# Designing a minibinder for a YCII-related domain-containing protein

The target was a YCII-related domain-containing protein from Alphaproteobacteria.

Target sequence: MPKFVTIGYGDREGYERIAPALRDVAHAHDEKLRRDGALMGIAGPPVQLRNPEAARLEATDGAFMSSALPVAGFAVIEAADMAQAIRLVSLTPCAVAHGVVEIWPLKDNS

Starting binder: MEISIQIIPFHDPNEPDPEHRYALVLYQSNEGGEPELYASFMDLDTGEEYDELPEEVAKRLRSI

Predicted structure:
Amino acid sequence: MPKFVTIGYGDREGYERIAPALRDVAHAHDEKLRRDGALMGIAGPPVQLRNPEAARLEATDGAFMSSALPVAGFAVIEAADMAQAIRLVSLTPCAVAHGVVEIWPLKDNS
Amino acid sequence: MEISIQIIPFHDPNEPDPEHRYALVLYQSNEGGEPELYASFMDLDTGEEYDELPEEVAKRLRSI
Repeated sequence: MPKFVTIGYGDREGYERIAPALRDVAHAHDEKLRRDGALMGIAGPPVQLRNPEAARLEATDGAFMSSALPVAGFAVIEAADMAQAIRLVSLTPCAVAHGVVEIWPLKDNS
Repeated sequence: MEISIQIIPFHDPNEPDPEHRYALVLYQSNEGGEPELYASFMDLDTGEEYDELPEEVAKRLRSI
């Protein structure tokens, strides 16, 4: 089964803009994903790293995607295709709380 | 092309030992015109990198 990584961007302002009932739905959705085998984490501040030719180590604060919102979390999920991956994370907190979810297919086995 | 690496530290909020630090490590490659992404995990305390999270950690993340 193909794997996907999802990276959620969001903040407390976006979270507080949605109704508490929607917050509960989003958390229950994440709990179901976790029970179904998704690996999920609450993210700290990311770093980008490059070391071309193993000769010039460069570290830059921030995520790959340029966003006004911080990285809040991630999930590693299994899905048959991108369409299913989108459905599986469409109700995650970052998706519904005025954030954004970046979804990447992973090259399998490594 | 080059490979860019993104390191996303994370914790499990229900982790009984909050001192254990892990990261999701994302490798982005653009060799072939389309970006490709690979993922691994790193123990930030030891620097050891894994293709999959240690089983005990993965179980905690899934069992919340």

None of these binders was made or tested; all structures and binding effects are predictions.

## Glu2 to Asp, Ile7 to Phe, Phe41 to His

In the starting binder, the first baseline, Glu2 formed a salt bridge with target Arg50, Ile7 made a backbone hydrogen bond with target Val47, and Phe41 grazed target Leu39, Phe74 and Val76. The mutant was predicted to bind less avidly. It had no reliable pose, leaving the cause open.

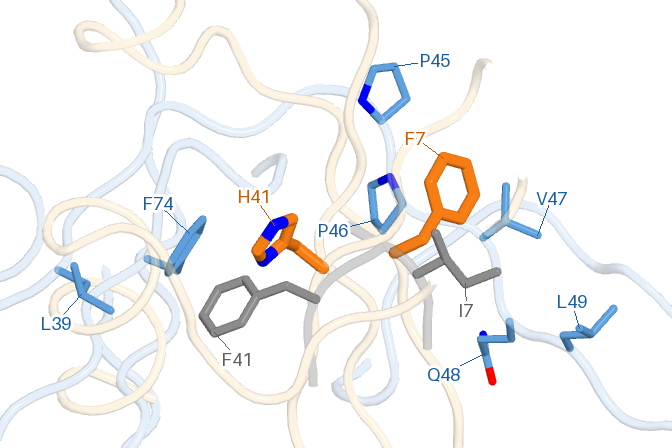
Ile7 to Phe and Phe41 to His on the baseline pose (old side chains gray, new orange), with target residues including Val47 and Phe74 in blue. Dashes in these pictures mark polar contacts in a single prediction; the text goes by what most predictions agree on, which may be fewer bonds.

## Ser4 to Thr, Gln6 to Val, Leu37 to Ile

On the first strand, Ser4 and Gln6 touched target Phe64, with Gln6 hydrogen-bonding to its backbone. On the third, Leu37 lay against target Trp104 and Leu106. This mutant was a stronger predicted binder and became the baseline. Thr4 met target Gln48 and Arg50, while Val6 and Ile37 both touched target Phe64. All three are beta-branched and favor strands, so together they may have steadied the sheet.

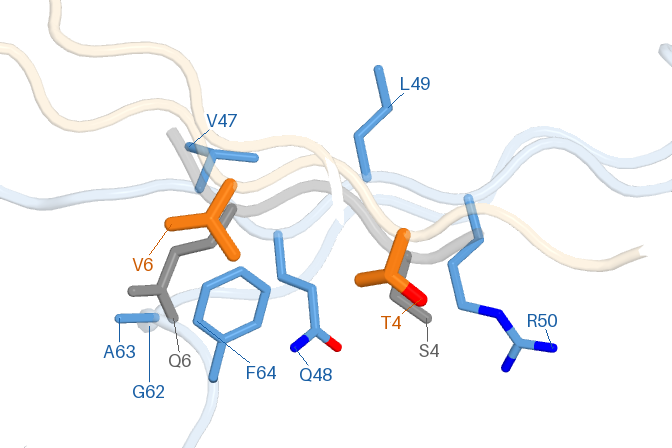
Gln6 to Val and Ser4 to Thr beside target Gln48, Arg50 and Phe64.

## Thr4 to Ser, Ile8 to Phe

Thr4 rested on target Gln48 and Arg50, and Ile8 on target Ile7 and Pro46. The expected effect on affinity was detrimental. No dependable pose emerged, but the larger ring may have crowded the first strand.

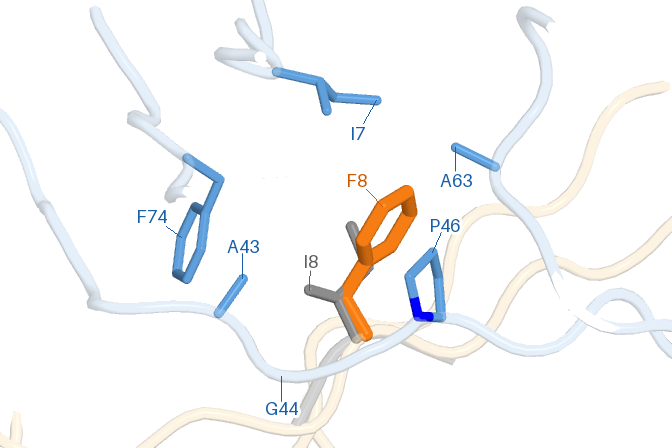
Ile8 to Phe near target Ile7 and Pro46.

## Gln28 to Glu, Pro35 to Met

Gln28 touched target Phe64, and Pro35 touched target Trp104. The modelled interface was likely worse than the baseline's. Its geometry was uncertain, though a negative charge may sit poorly against these aromatic rings.

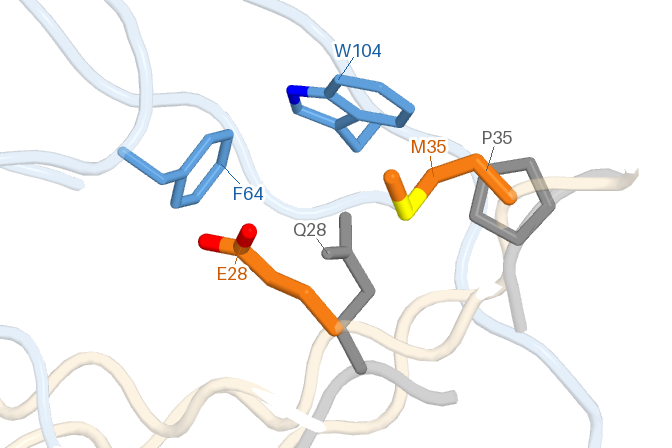
Gln28 to Glu and Pro35 to Met beside target Phe64 and Trp104.

## Ile5 to Gly, Val6 to Leu

Ile5 paired backbones with target Leu49, while Val6 contacted target Gln48, Ala63 and Phe64. Predicted binding worsened. The binder could not be placed confidently; flexible glycine may have loosened the pairing strand.

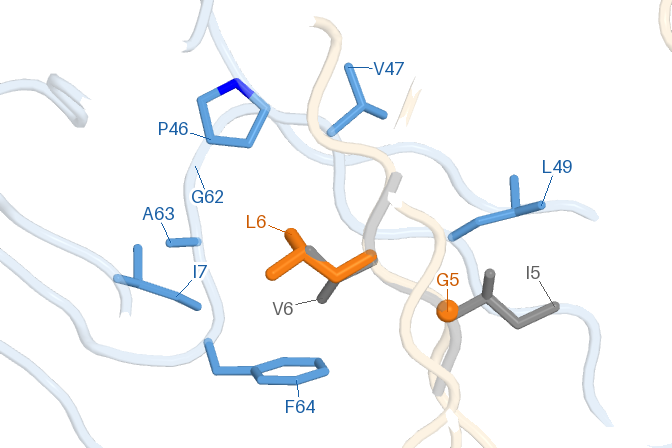
Val6 to Leu and Ile5 to Gly near target Leu49 and Phe64.

## Glu2 to Ser, Ala39 to Tyr

Glu2 paired with target Arg50, and Ala39 sat against target Leu106. The mutant was expected to bind far less avidly. Without a trustworthy pose, the lost charge and the added bulk both remained suspects.

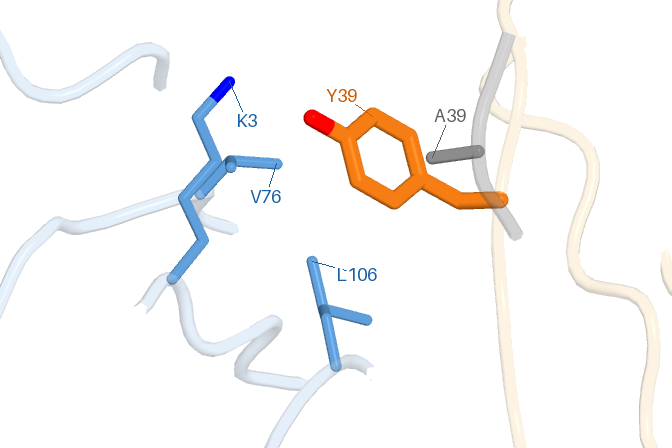
Ala39 to Tyr among target Lys3, Val76 and Leu106.

## Glu2 to Ile, Pro13 to Lys, Ile37 to Val

Glu2 bridged to target Arg50, loop residue Pro13 had no steady partner, and Ile37 touched target Phe64, Trp104 and Leu106. The result was a weaker predicted binder. Lys13 reached target Ile42, but the salt bridge vanished and the shorter Val37 missed target Phe64, losses that probably outweighed the gain.

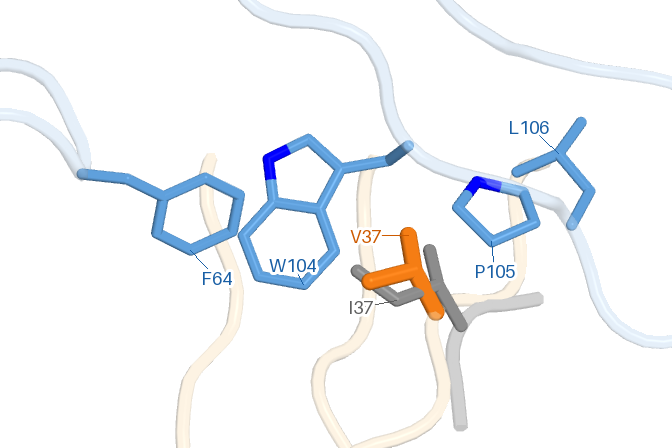
Ile37 to Val beside target Phe64, Trp104 and Leu106.

## Glu2 to Asp, Ile5 to Leu, Leu61 to Thr

Glu2 and Ile5 held target Arg50 and Leu49, while Leu61's backbone hydrogen-bonded to target Arg34. The computed effect on affinity was strongly detrimental. No clear pose formed, though leucine generally suits strands less than isoleucine, and threonine may have unsettled the helix.

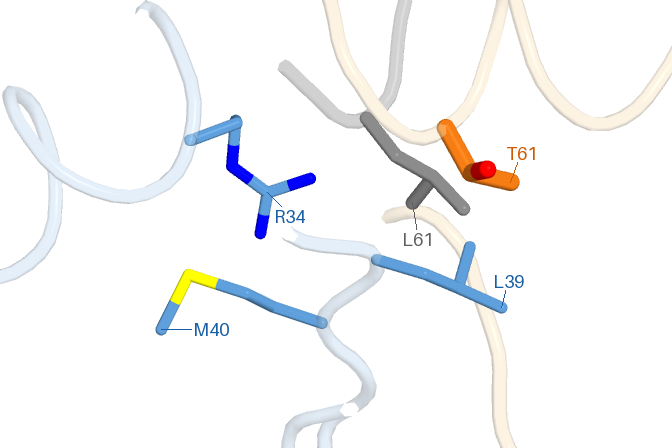
Leu61 to Thr near target Arg34 and Leu39.

## Glu2 to Ile, Val6 to Thr, Tyr38 to Phe

Glu2 engaged target Arg50, Val6 touched target Gln48, Ala63 and Phe64, and Tyr38 lay along target Lys107. The predicted interface was likely poorer. Phe38 kept its contact, but the more polar Thr6 retained only target Gln48. That and the missing salt bridge plausibly explained the decline.

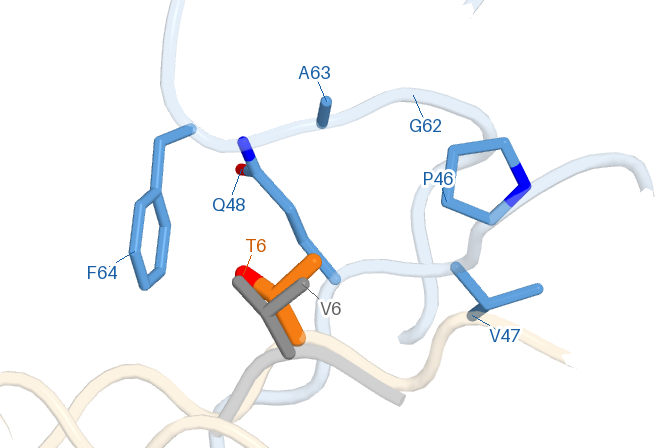
Val6 to Thr beside target Gln48, Ala63 and Phe64.

## Pro13 to Ile, Glu36 to Gln

Pro13 lacked a lasting contact, and Glu36 leaned on target Lys107. Predicted binding roughly held, and the baseline stayed. Ile13 found target Ile42 while Gln36 only brushed target Lys107, perhaps an even trade.

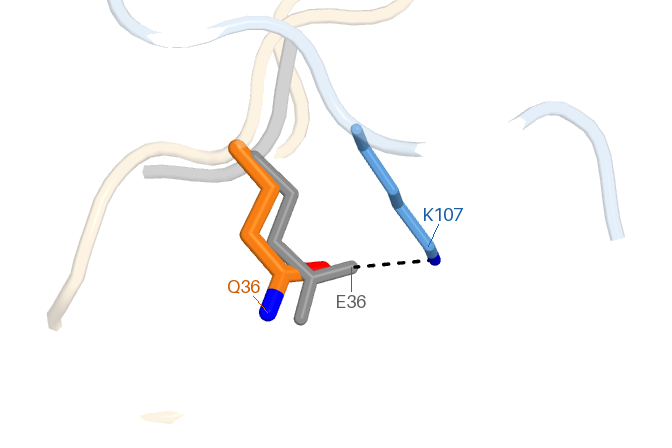
Glu36 to Gln beside target Lys107.

## His11 to Asp, Arg62 to Ser

His11 shared a backbone hydrogen bond with target Ile42, and Arg62 touched target Gly37. The mutant was expected to bind about as avidly as the baseline and was not kept. Asp11 preserved the bond, which needs no particular side chain, while Ser62 merely grazed target Arg34.

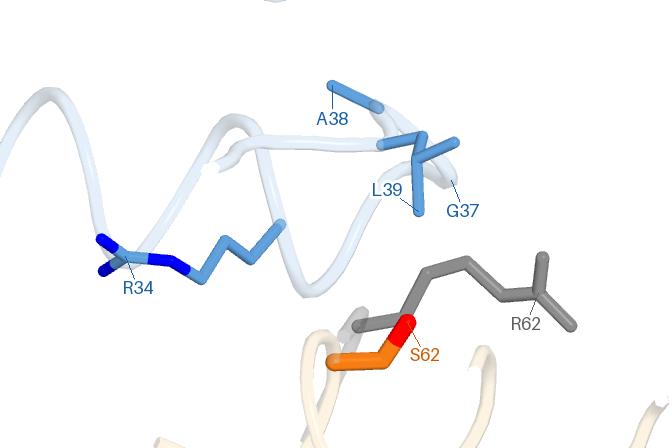
Arg62 to Ser near target Arg34 and Gly37.

## Ala39 to His, Ala58 to Gln

Ala39 contacted target Leu106, and Ala58, in the helix, skimmed target Leu39. This mutant was a stronger predicted binder, and both substitutions were carried forward. His39 still touched target Leu106 and Gln58 had no steady partner, so the contacts did not explain the gain.

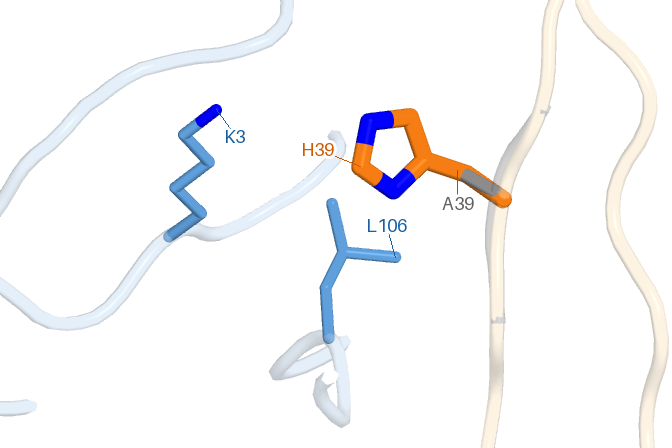
Ala39 to His beside target Lys3 and Leu106.

## Leu24 to Tyr, Leu26 to Tyr, Asp51 to Asn

On the second strand, Leu24 met target Phe74 and Leu26 met target Val5 and Phe64. Asp51 hydrogen-bonded to target Asn109. The predicted effect on affinity was severely detrimental. The pose was unresolved, but two bulky, hydroxyl-bearing rings may have overfilled this hydrophobic patch.

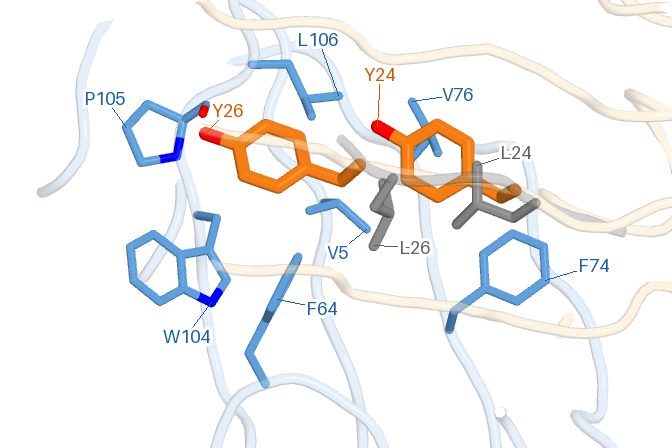
Leu26 to Tyr and Leu24 to Tyr on the baseline pose, near target Val5, Phe64 and Phe74.

## Glu15 to Asp, Gln28 to Lys, Ile64 to Thr

Glu15 had no stable contact, Gln28 touched target Phe64, and Ile64 brushed target Arg34. The modelled interface was likely better, making this the baseline. Lys28 reached target Trp104 as well as Phe64, possibly helped by the attraction between cations and aromatic rings. The other two positions changed little, and a binder loop lost its contacts with target Ile42.

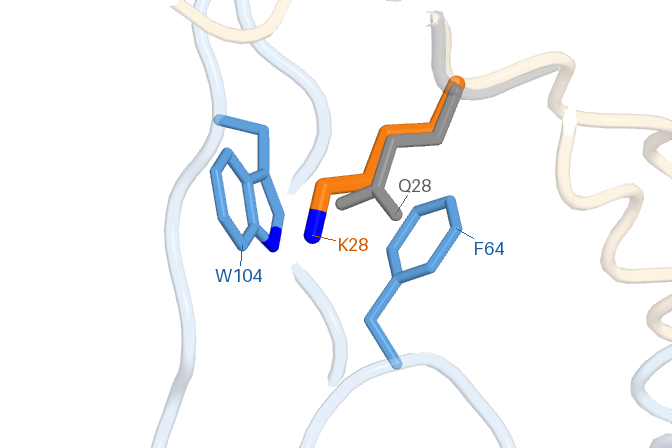
Gln28 to Lys beside target Phe64 and Trp104.

## Tyr38 to Leu, Leu61 to Phe

Tyr38 covered target Lys107 and Asp108, while Leu61 touched target Leu39. Predicted binding worsened sharply. With no credible pose, either the lost flat ring or the extra bulk in the helix could have been responsible.

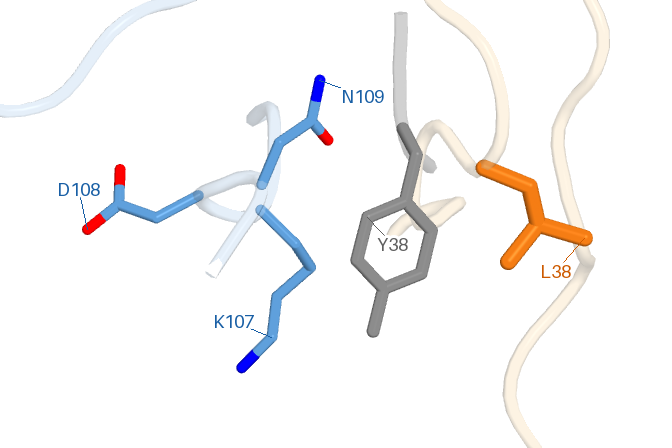
Tyr38 to Leu on the baseline pose, near target Lys107 and Asp108.

## Phe41 to Trp, Asp45 to Asn

Phe41 rested on target Leu39, and loop residue Asp45 had no regular partner. The mutant was predicted to bind more avidly and became the baseline. Trp41 spanned target Leu39, Phe74 and Val76 while Asn45 stayed unengaged, suggesting that the larger ring filled this hydrophobic surface better, though it was never tried alone.

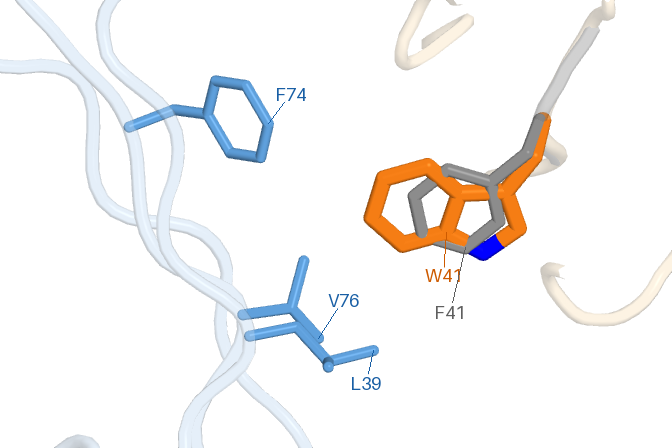
Phe41 to Trp against target Leu39, Phe74 and Val76.

## Ile5 to Thr, Lys28 to Asn, Thr64 to Val

Ile5 and Thr64 made backbone hydrogen bonds to target Leu49 and Arg34, respectively, and Lys28 lay against target Phe64 and Trp104. The computed interface was likely far worse. Both bonds disappeared and the short Asn28 held neither ring, so the damage was probably cumulative.

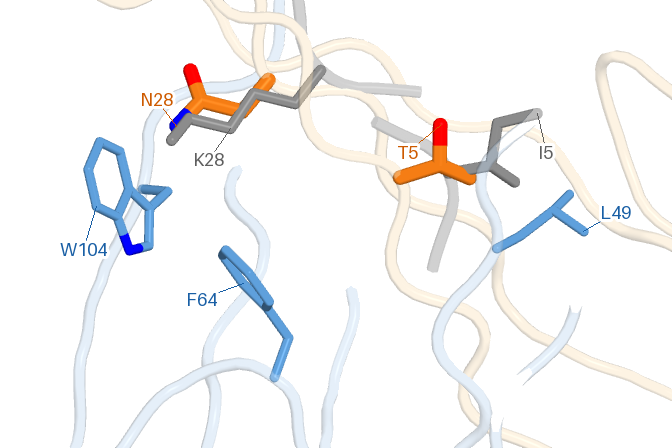
Ile5 to Thr and Lys28 to Asn near target Leu49, Phe64 and Trp104.

## Ile3 to Val, Leu24 to Lys, Tyr38 to Lys

Ile3 grazed target Leu49 and Arg50, Leu24 pressed against target Phe74 and Val76, and Tyr38 covered target Lys107 and Asp108. Predicted binding worsened greatly. No firm pose emerged, but Lys24 may have buried a charge, and Lys38 may have repelled target Lys107.

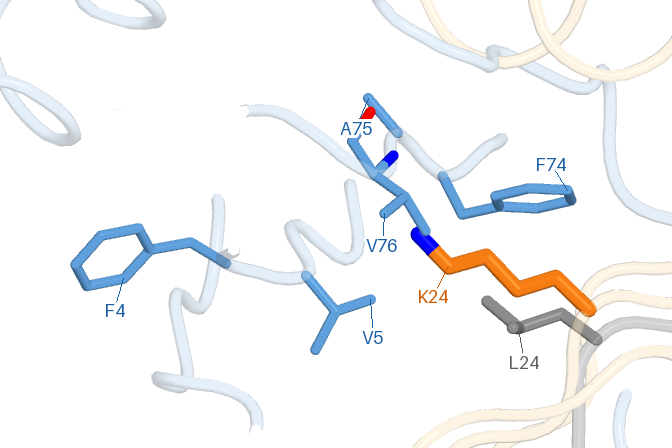
Leu24 to Lys on the baseline pose, near target Phe74 and Val76.

## What this target wants from a binder

The best design, predicted to bind far better than the start, carried Thr4, Val6, Asp15, Lys28, Ile37, His39, Trp41, Asn45, Gln58 and Thr64.

Final binder: MEITIVIIPFHDPNDPDPEHRYALVLYKSNEGGEPEIYHSWMDLNTGEEYDELPEEVQKRLRST

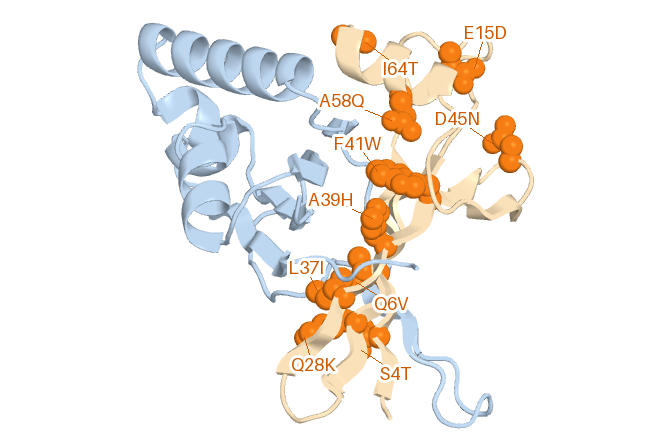
The final complex, with the target pale blue, the binder pale orange and the changed side chains as orange spheres.

The predictions favored a first strand paired with the backbone of target Gly44, Val47 and Leu49, with beta-branched side chains at binder positions 4 to 8 and Glu2 facing target Arg50. They favored leucines at 24 and 26 and tryptophan at 41 over the hydrophobic center, and Lys28 and Ile37 against target Phe64 and Trp104. Tyr38 and His39 suited the target's tail.

They disfavored mutants that replaced Glu2, Ile5 or Leu61, put tyrosine or charge into the hydrophobic center, or removed the ring at binder position 38. Because substitutions always came in groups, each preference remains an inference.